Mutating a minibinder against a Sphingomonas DUF3617 family protein

The target is a DUF3617 family protein from Sphingomonas.

Target sequence: MGTGNRYIAAALAVGLTAGVAAAAGPFGALAGLDRGRWQFGMIGGGMGRVACVPDPLRLIQFNHPGPPCAHFTIQDAPDHVTVQYNCGPRGYGKTTITVQDPGQIRLDTQGISPEGRPFDASYDGRFAGPCAPPPPPPR

Starting minibinder sequence: MKLTEERKEQLDKIEDKYGFLKVYKKFPNLTEILMKNPDKEVSKDEDGNYVDENGDLYDDEDIEMIEKIEKAFEEFLDFYEKELQ

Predicted complex (target, then binder):
């Protein structure tokens, strides 16, 4: 799953250092994406989504929010990634993210949702600013 | 074990042609085996032995699993190769 090699998260946590060495780690196409709130419009019409994306790797499991599931990478190119993942009884998916610039992506995803429903949708994603601040910690 | 670029391309093409959900349901064992070992680096040394990312030899249990993955993939390709004729 993500523990052994989420490809980008730990090695590229320093941000743009991986960007200057675009071949330095997995999912280099995602490393330069703006972090924060994104708006996703469904291509072909339908309901869009707004999501807080503090880590672009979360986009891979677009319809399976929560901990990283088992995955394997089909394509890891400079401008796109294709990853297949399996969340066991919570379903599975295949996601392609194509990066047009740091604030604009195309996201194509297919699979079975945690509720057991098939999904097959494409989105135009656009960066929309920071996420809401976290709530204050309890005392 | 990571798939070679050729095997990844073959998987992707077959999934595009027949539909990801249909392919996944037909060969769930292949996908499950790959998912259990997604981040394991597999390569061979000069003598043809399977080695990890550090160049250390795998033990017999790991080699058996790697060979199961290769066998499952070949069965998958053999099935779809006939369907592509």
């Amino acid at each position: 799953m993500g523990t052994g090699n989420r490809y980008i998260a730990a090695a590229l946590a320093v941000g743009l250092t991986a960007g200057v060495a675009a071949a330095a780690g997995p999912f280099g196409a995602l490393a330069g994406l703006d972090r924060g709130r994104w708006q996703f419009g469904m291509i072909g019409g339908g309901m869009g989504r707004v999501a807080c994306v503090p880590d672009p790797l979360r986009l891979i499991q677009f319809n399976h929010p929560g901990p990283p599931c088992a995955h394997f990478t089909i394509q890891d190119a400079p401008d796109h990634v294709t990853v297949q993942y399996n969340c066991g009884p919570r379903g599975y998916g295949k996601t392609t993210i194509t990066v047009q610039d740091p604030g604009q992506i195309r996201l194509d995803t297919q699979g079975i949702s945690p509720e057991g429903r098939p999904f097959d949708a494409s989105y135009d994603g656009r960066f929309a600013g920071p996420c809401a601040p976290p709530p204050p910690p309890p005392r | 074990m990571k798939l070679t670029e050729e095997r990844k391309e073959q998987l992707d093409k077959i999934e595009d042609k027949y539909g990801f959900l249909k392919v996944y349901k037909k060969f769930p064992n292949l996908t499950e085996i790959l998912m259990k070992n997604p981040d394991k680096e597999v390569s061979k040394d000069e003598d043809g032995n399977y080695v990890d990312e550090n160049g250390d030899l795998y033990d017999d249990e790991d080699i058996e699993m790697i060979e199961k993955i290769e066998k499952a993939f070949e069965e998958f390709l053999d099935f779809y190769e006939k369907e592509l004729q």

Every structure and every effect on binding described here comes from computation rather than measurement.

The first variant carries K2Q, L11S, Y24K and M35L. In the starting design, which serves as the parent, binder K2 has no lasting target contact, L11 rests on target F72, and Y24 lies on target Y92 and hydrogen-bonds to N86. Binder M35 spans target strand residues A70 to F72 and Q84 to N86. Together the mutations are predicted to destabilize the complex. No reliable pose emerges. Lost nonpolar packing is a plausible cause, but no single mutation can be blamed.

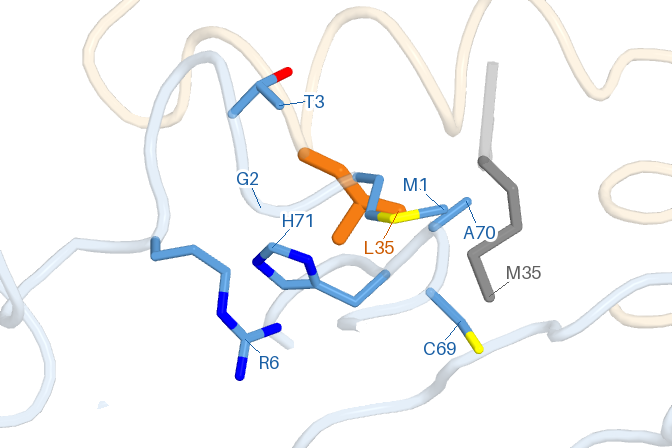
M35L overlaid on the parent's pose near target C69, A70 and H71, with the old side chain gray, the new one orange and target residues blue. The close-ups each come from a single predicted structure, whose polar contacts are dashed; the text follows the consensus of the predictions, so the two can differ.

E15W replaces a glutamate in binder helix 1 that hydrogen-bonds to target Q84 and forms a salt bridge with K94. The prediction is a less stable complex, and the binder cannot be placed with confidence. Tryptophan is bulky and uncharged, so it probably serves these polar partners poorly.

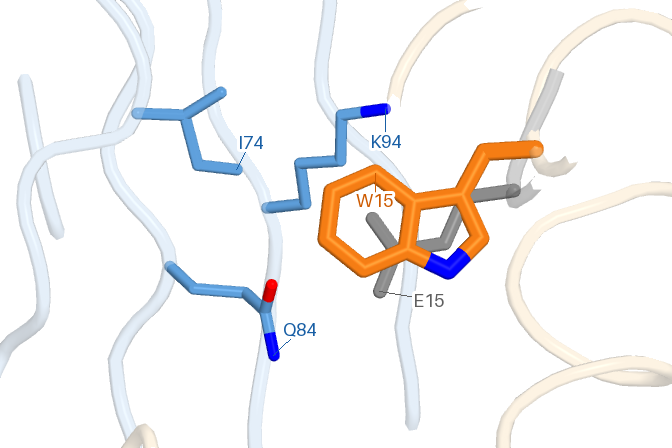
E15W beside target I74, Q84 and K94.

L3M, L11F, Y24L and L34H change three binder leucines that lie against target F72, along with the tyrosine that meets target N86 and Y92. This set is predicted to destabilize the complex. Its contacts are uncertain, but leucine cannot make the tyrosine's hydrogen bond, and the other mutations may spoil the nonpolar fit around F72.

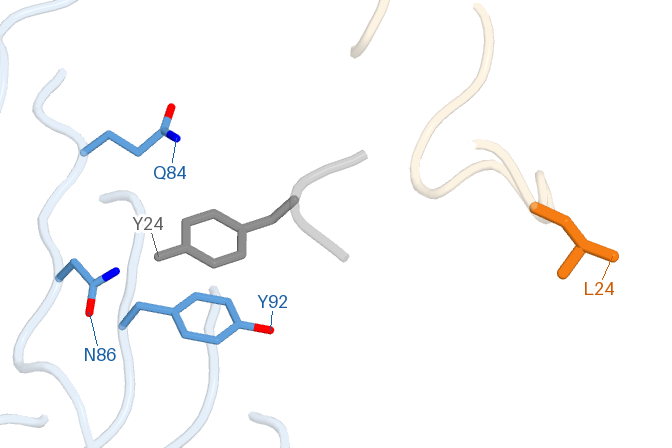
Y24L laid onto the parent's pose, with target Q84, N86 and Y92.

K8E reverses the charge of a helix 1 lysine that hydrogen-bonds to the backbone of target T73. The modelled complex is destabilized and has no dependable pose. Glutamate cannot donate that bond, and it may also be unwelcome on an already acidic helix.

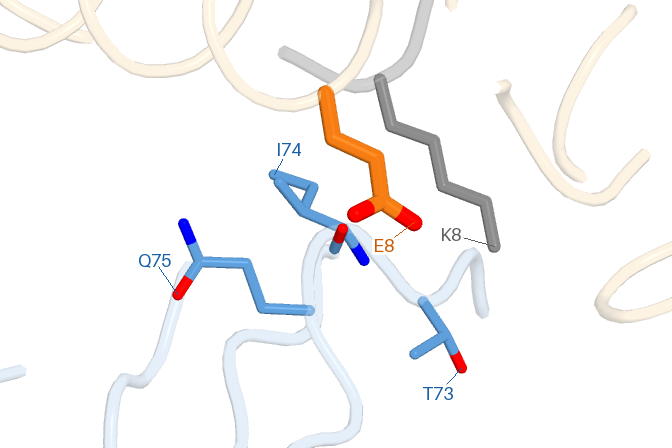
K8E near target T73, I74 and Q75.

T31F puts an aromatic ring in binder helix 3, where threonine only grazes target Q84. It is predicted to stabilize the complex greatly. F31 settles against target F72, and binder loop residue D39 gains hydrogen bonds to the backbone and side chain of target T73. The larger nonpolar group may help seat helix 3 and the loop after it. This variant becomes the parent.

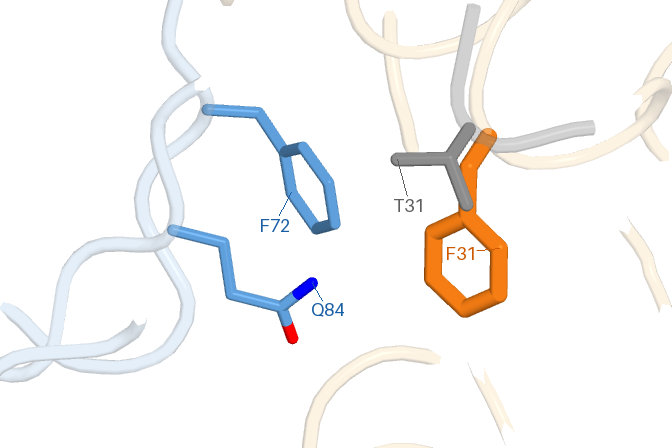
T31F with target F72 and Q84.

Next come K8M, D12T, L21T and M35V. Binder K8 contacts target T73 and I74, while D12 touches target I74, hydrogen-bonds to Q75 and pairs with K94. Binder L21 covers target Y92, G111 and I112, and M35 bridges two target strands. Destabilization is predicted. M8 keeps only I74, T12 loses both polar links, T21 gives up Y92, and V35 no longer reaches Q84 or Y85. The D39 hydrogen bonds also go. Shorter side chains and lost charges probably share the cost.

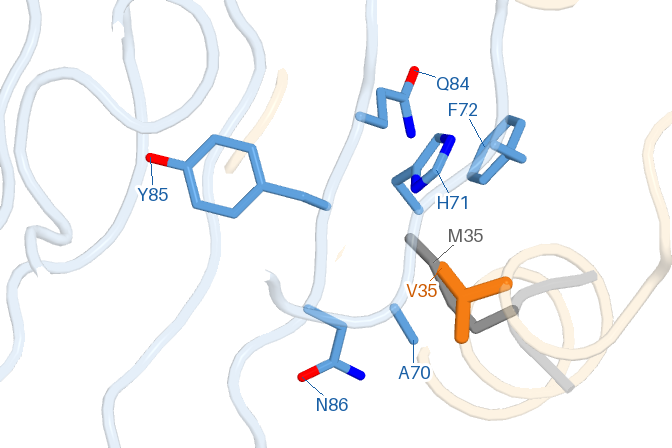
M35V against target A70 to F72 and Q84 to N86.

K8Y and F20Q alter the lysine at target T73 and I74 and a helix 2 phenylalanine that lies across target Q84, Y92, G93, K94 and Q110. The pair is predicted to destabilize the complex severely, leaving no trustworthy pose. Target G93 has no side chain and likely leaves room for a flat ring that glutamine replaces poorly, though K8Y may contribute too.

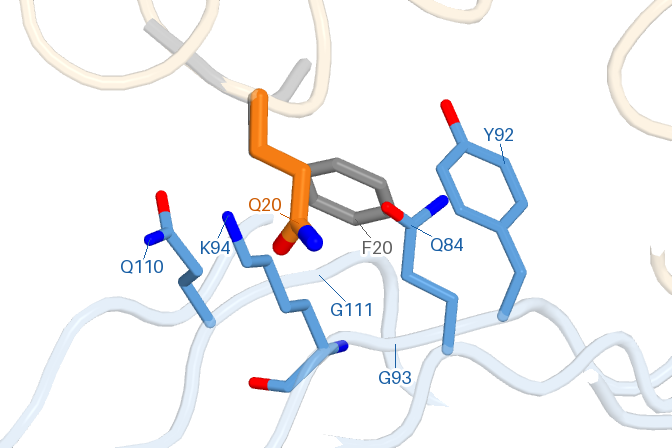
F20Q superimposed on the parent's pose among target Q84, Y92, G93, K94 and Q110.

K8E is now tested in the parent containing F31, where the lysine bonds to the target T73 backbone and leans on T73 and I74. Here the predicted destabilization is large. E8 retains only I74. Despite some added packing elsewhere, binder D39 loses its bonds to T73 and binder D16 its salt bridge to target K94. The charge reversal seems to disturb polar contacts beyond its own site.

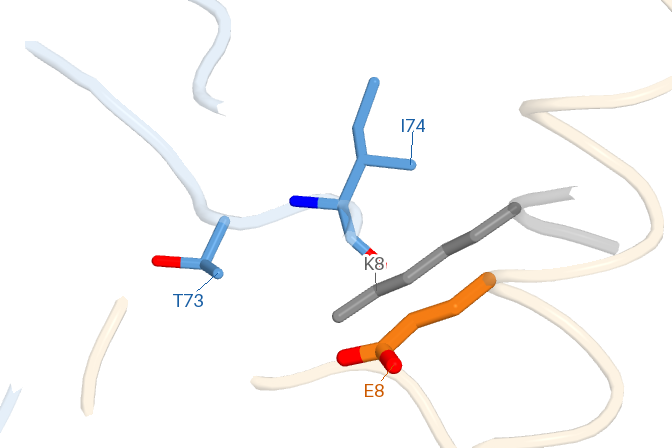
K8E alongside target T73 and I74.

L21A and Y24Q shrink two helix 2 residues that share target Y92, the leucine also meeting G111 and I112 and the tyrosine bonding to N86. The computed complex is less stable. A21 reaches only I112, and Q24 merely brushes the target. The binder shifts, gaining some contacts but losing the hydrogen bonds from K8 to target T73 and from E15 to target Q84. Bulk around Y92 may help hold the binder in register.

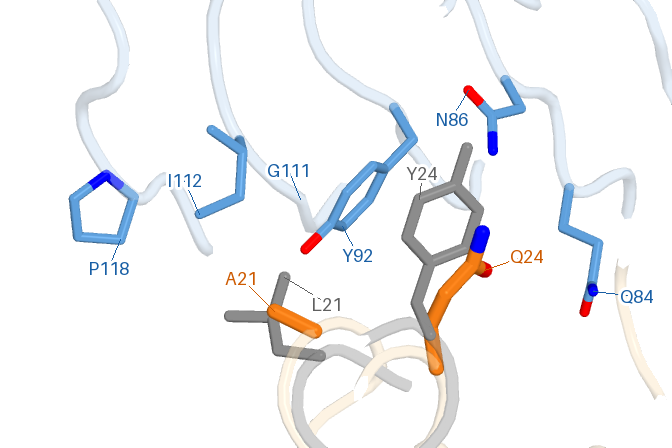
L21A and Y24Q near target N86, Y92, G111 and I112.

Another variant combines F20R, Y24R, L34D and D39N. Binder F20 and Y24 both meet target Y92, L34 and D39 both touch target F72, and D39 bonds to T73. A strongly destabilized complex is predicted, with no convincing placement of the binder. Burying charges at the formerly nonpolar positions 20 and 34 could be costly, but the individual effects cannot be separated.

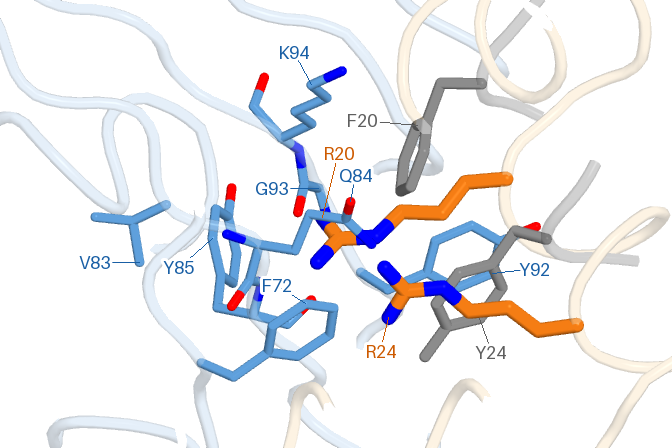
F20R and Y24R overlaid on the parent's pose, with target Q84, Y85, Y92, G93 and K94.

Y24R is next paired with I33L. The tyrosine contacts target N86 and Y92, whereas I33 in binder helix 3 has no regular target partner. This variant is predicted to stabilize the complex. R24 preserves both interactions, as suits a long side chain with a flat, hydrogen-bonding tip, and L33 stays out of the interface. Binder L3 and K8 gain contact with target F72, and L11 with I74, while F31 leaves F72. Arginine lying on the Y92 ring may help, although a structural effect of L33 is also possible. Both mutations pass into the new parent.

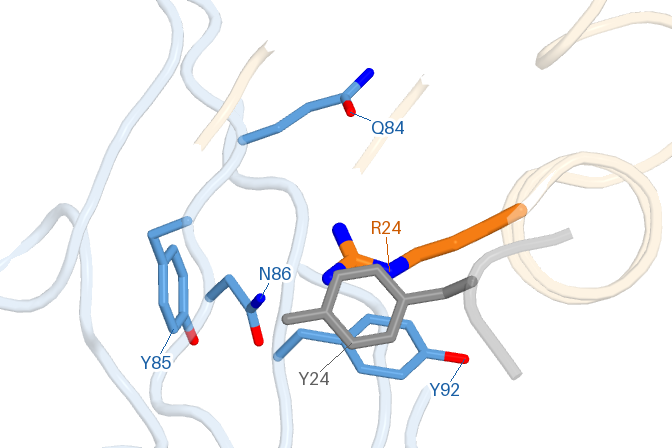
Y24R with target Q84, Y85, N86 and Y92.

F31Q replaces a ring that now only skims target Q84. The mutation is predicted to destabilize the complex sharply. Q31 skims Q84 too, so direct contacts do not explain the result. Binder K8 loses packing against target T73, and D39 loses its contacts with target H71, suggesting that F31 supports the interface indirectly.

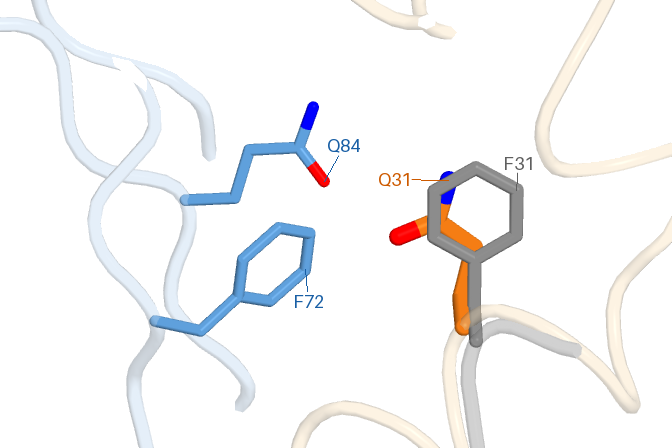
F31Q beside target F72 and Q84.

F20Y, L21Y, F31K and V42D arrive together. Binder F20 and L21 cover the patch around target Y92, F31 lies just within reach of Q84, and loop residue V42 has no steady partner. The predicted loss of stability is large, and the pose is unresolved. Removing F31 could account for much of this, given F31Q, and the tyrosines may add crowding.

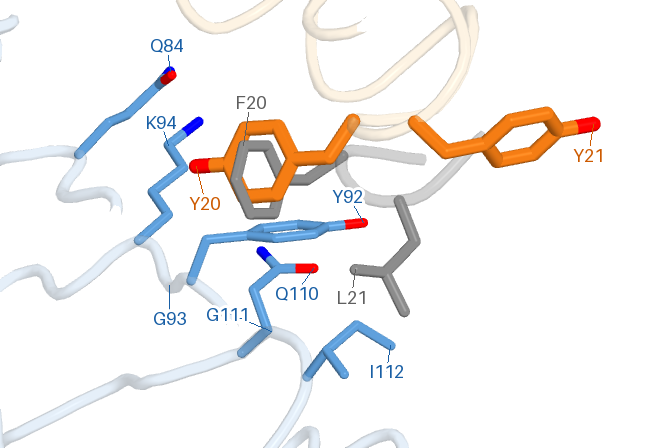
F20Y and L21Y laid onto the parent's pose near target Y92 to K94 and Q110 to I112.

E9F and L21Y change a helix 1 residue outside the interface and the leucine on target Y92, G111 and I112. They are predicted to destabilize the complex. F9 finds no partner, Y21 trades G111 for target P118, and binder K8 and D39 lose some packing. Tyrosine may fit less snugly than leucine, or an exposed F9 may be unfavorable; the mixed contact changes do not settle it.

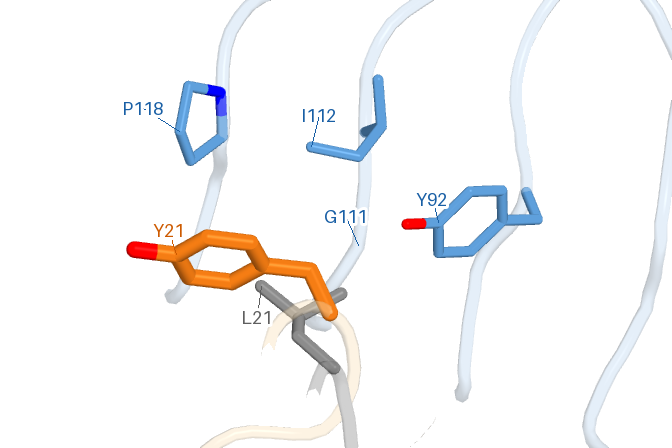
L21Y among target Y92, G111, I112 and P118.

R24A and M35Q remove the arginine at target N86 and Y92 and make the strand-bridging position polar. The complex is destabilized in the prediction. A24 hardly reaches Y92, Q35 loses target Q84 and Y85, and the binder moves, breaking the bond between its E15 and target Q84. As with L21A and Y24Q, a smaller residue at 24 accompanies a shifted pose, though neither variant isolates it.

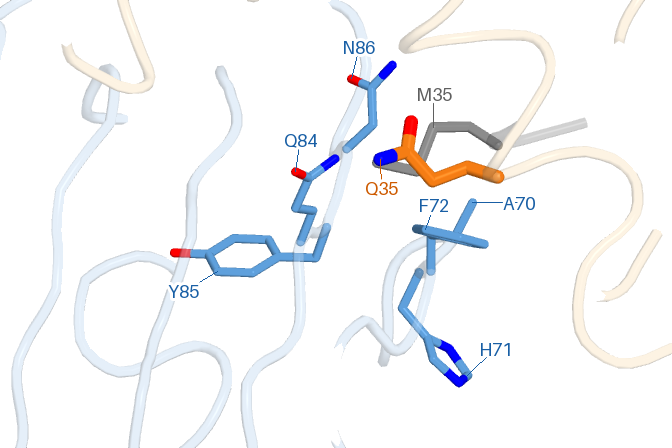
M35Q facing target A70 to F72 and Q84 to N86.

K2L, R7Q, M35F and L84E follow. Of these binder residues, only M35 consistently touches the target, at A70 to F72 and Q84 to N86. The combination is predicted to stabilize the complex. F35 covers the same residues, and the other three remain without steady contacts. Binder L3 and K8 leave target F72, and K8 loses its bond to the T73 backbone. A rigid ring may fill the site better than methionine, but the contacts do not show which mutation is responsible. All four are kept.

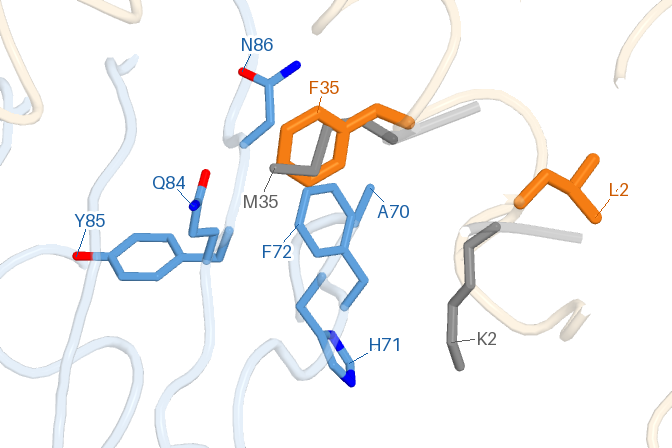
M35F and K2L, shown with target A70 to F72 and Q84 to N86.

This variant is the best design overall. It carries K2L, R7Q, Y24R, T31F, I33L, M35F and L84E, and is predicted to form a far more stable complex than the starting design.

Final sequence: MLLTEEQKEQLDKIEDKYGFLKVRKKFPNLFELLFKNPDKEVSKDEDGNYVDENGDLYDDEDIEMIEKIEKAFEEFLDFYEKEEQ

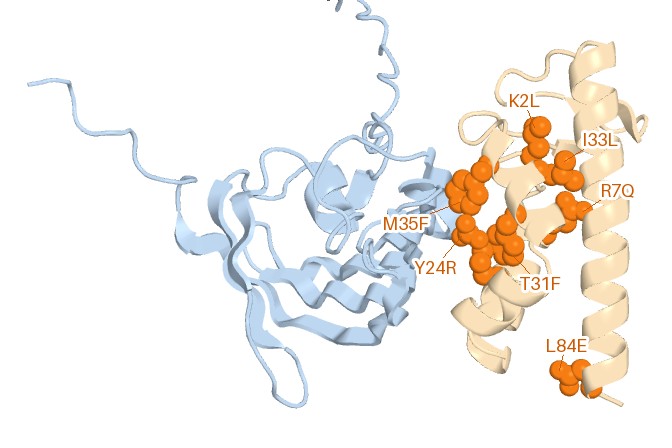
The final complex, with the target pale blue, the binder pale orange and side chains that differ from the start as orange spheres.

The predictions favor a binder that lays substantial nonpolar side chains across the target's strands: phenylalanine at 20 over target G93, leucine at 21 against Y92 and I112, and phenylalanine or methionine at 35 across A70 to F72 and Q84 to N86. Binder M1, L34 and P38 complete the packing around target F72. Position 24 suits arginine or tyrosine, each able to lie on target Y92 while bonding to N86. Acidic binder residues at 12, 15 and 16 pair with target K94, and the first two also bond to Q75 and Q84, respectively. Phenylalanine at 31 has the clearest support from single mutations, despite little direct contact in the end.

Single mutations argue against glutamate at 8, tryptophan at 15 and glutamine at 31. With less certainty, the combined variants argue against shrinking 21, 24 or 35, and against placing polar or charged groups at 20, 34 or 35.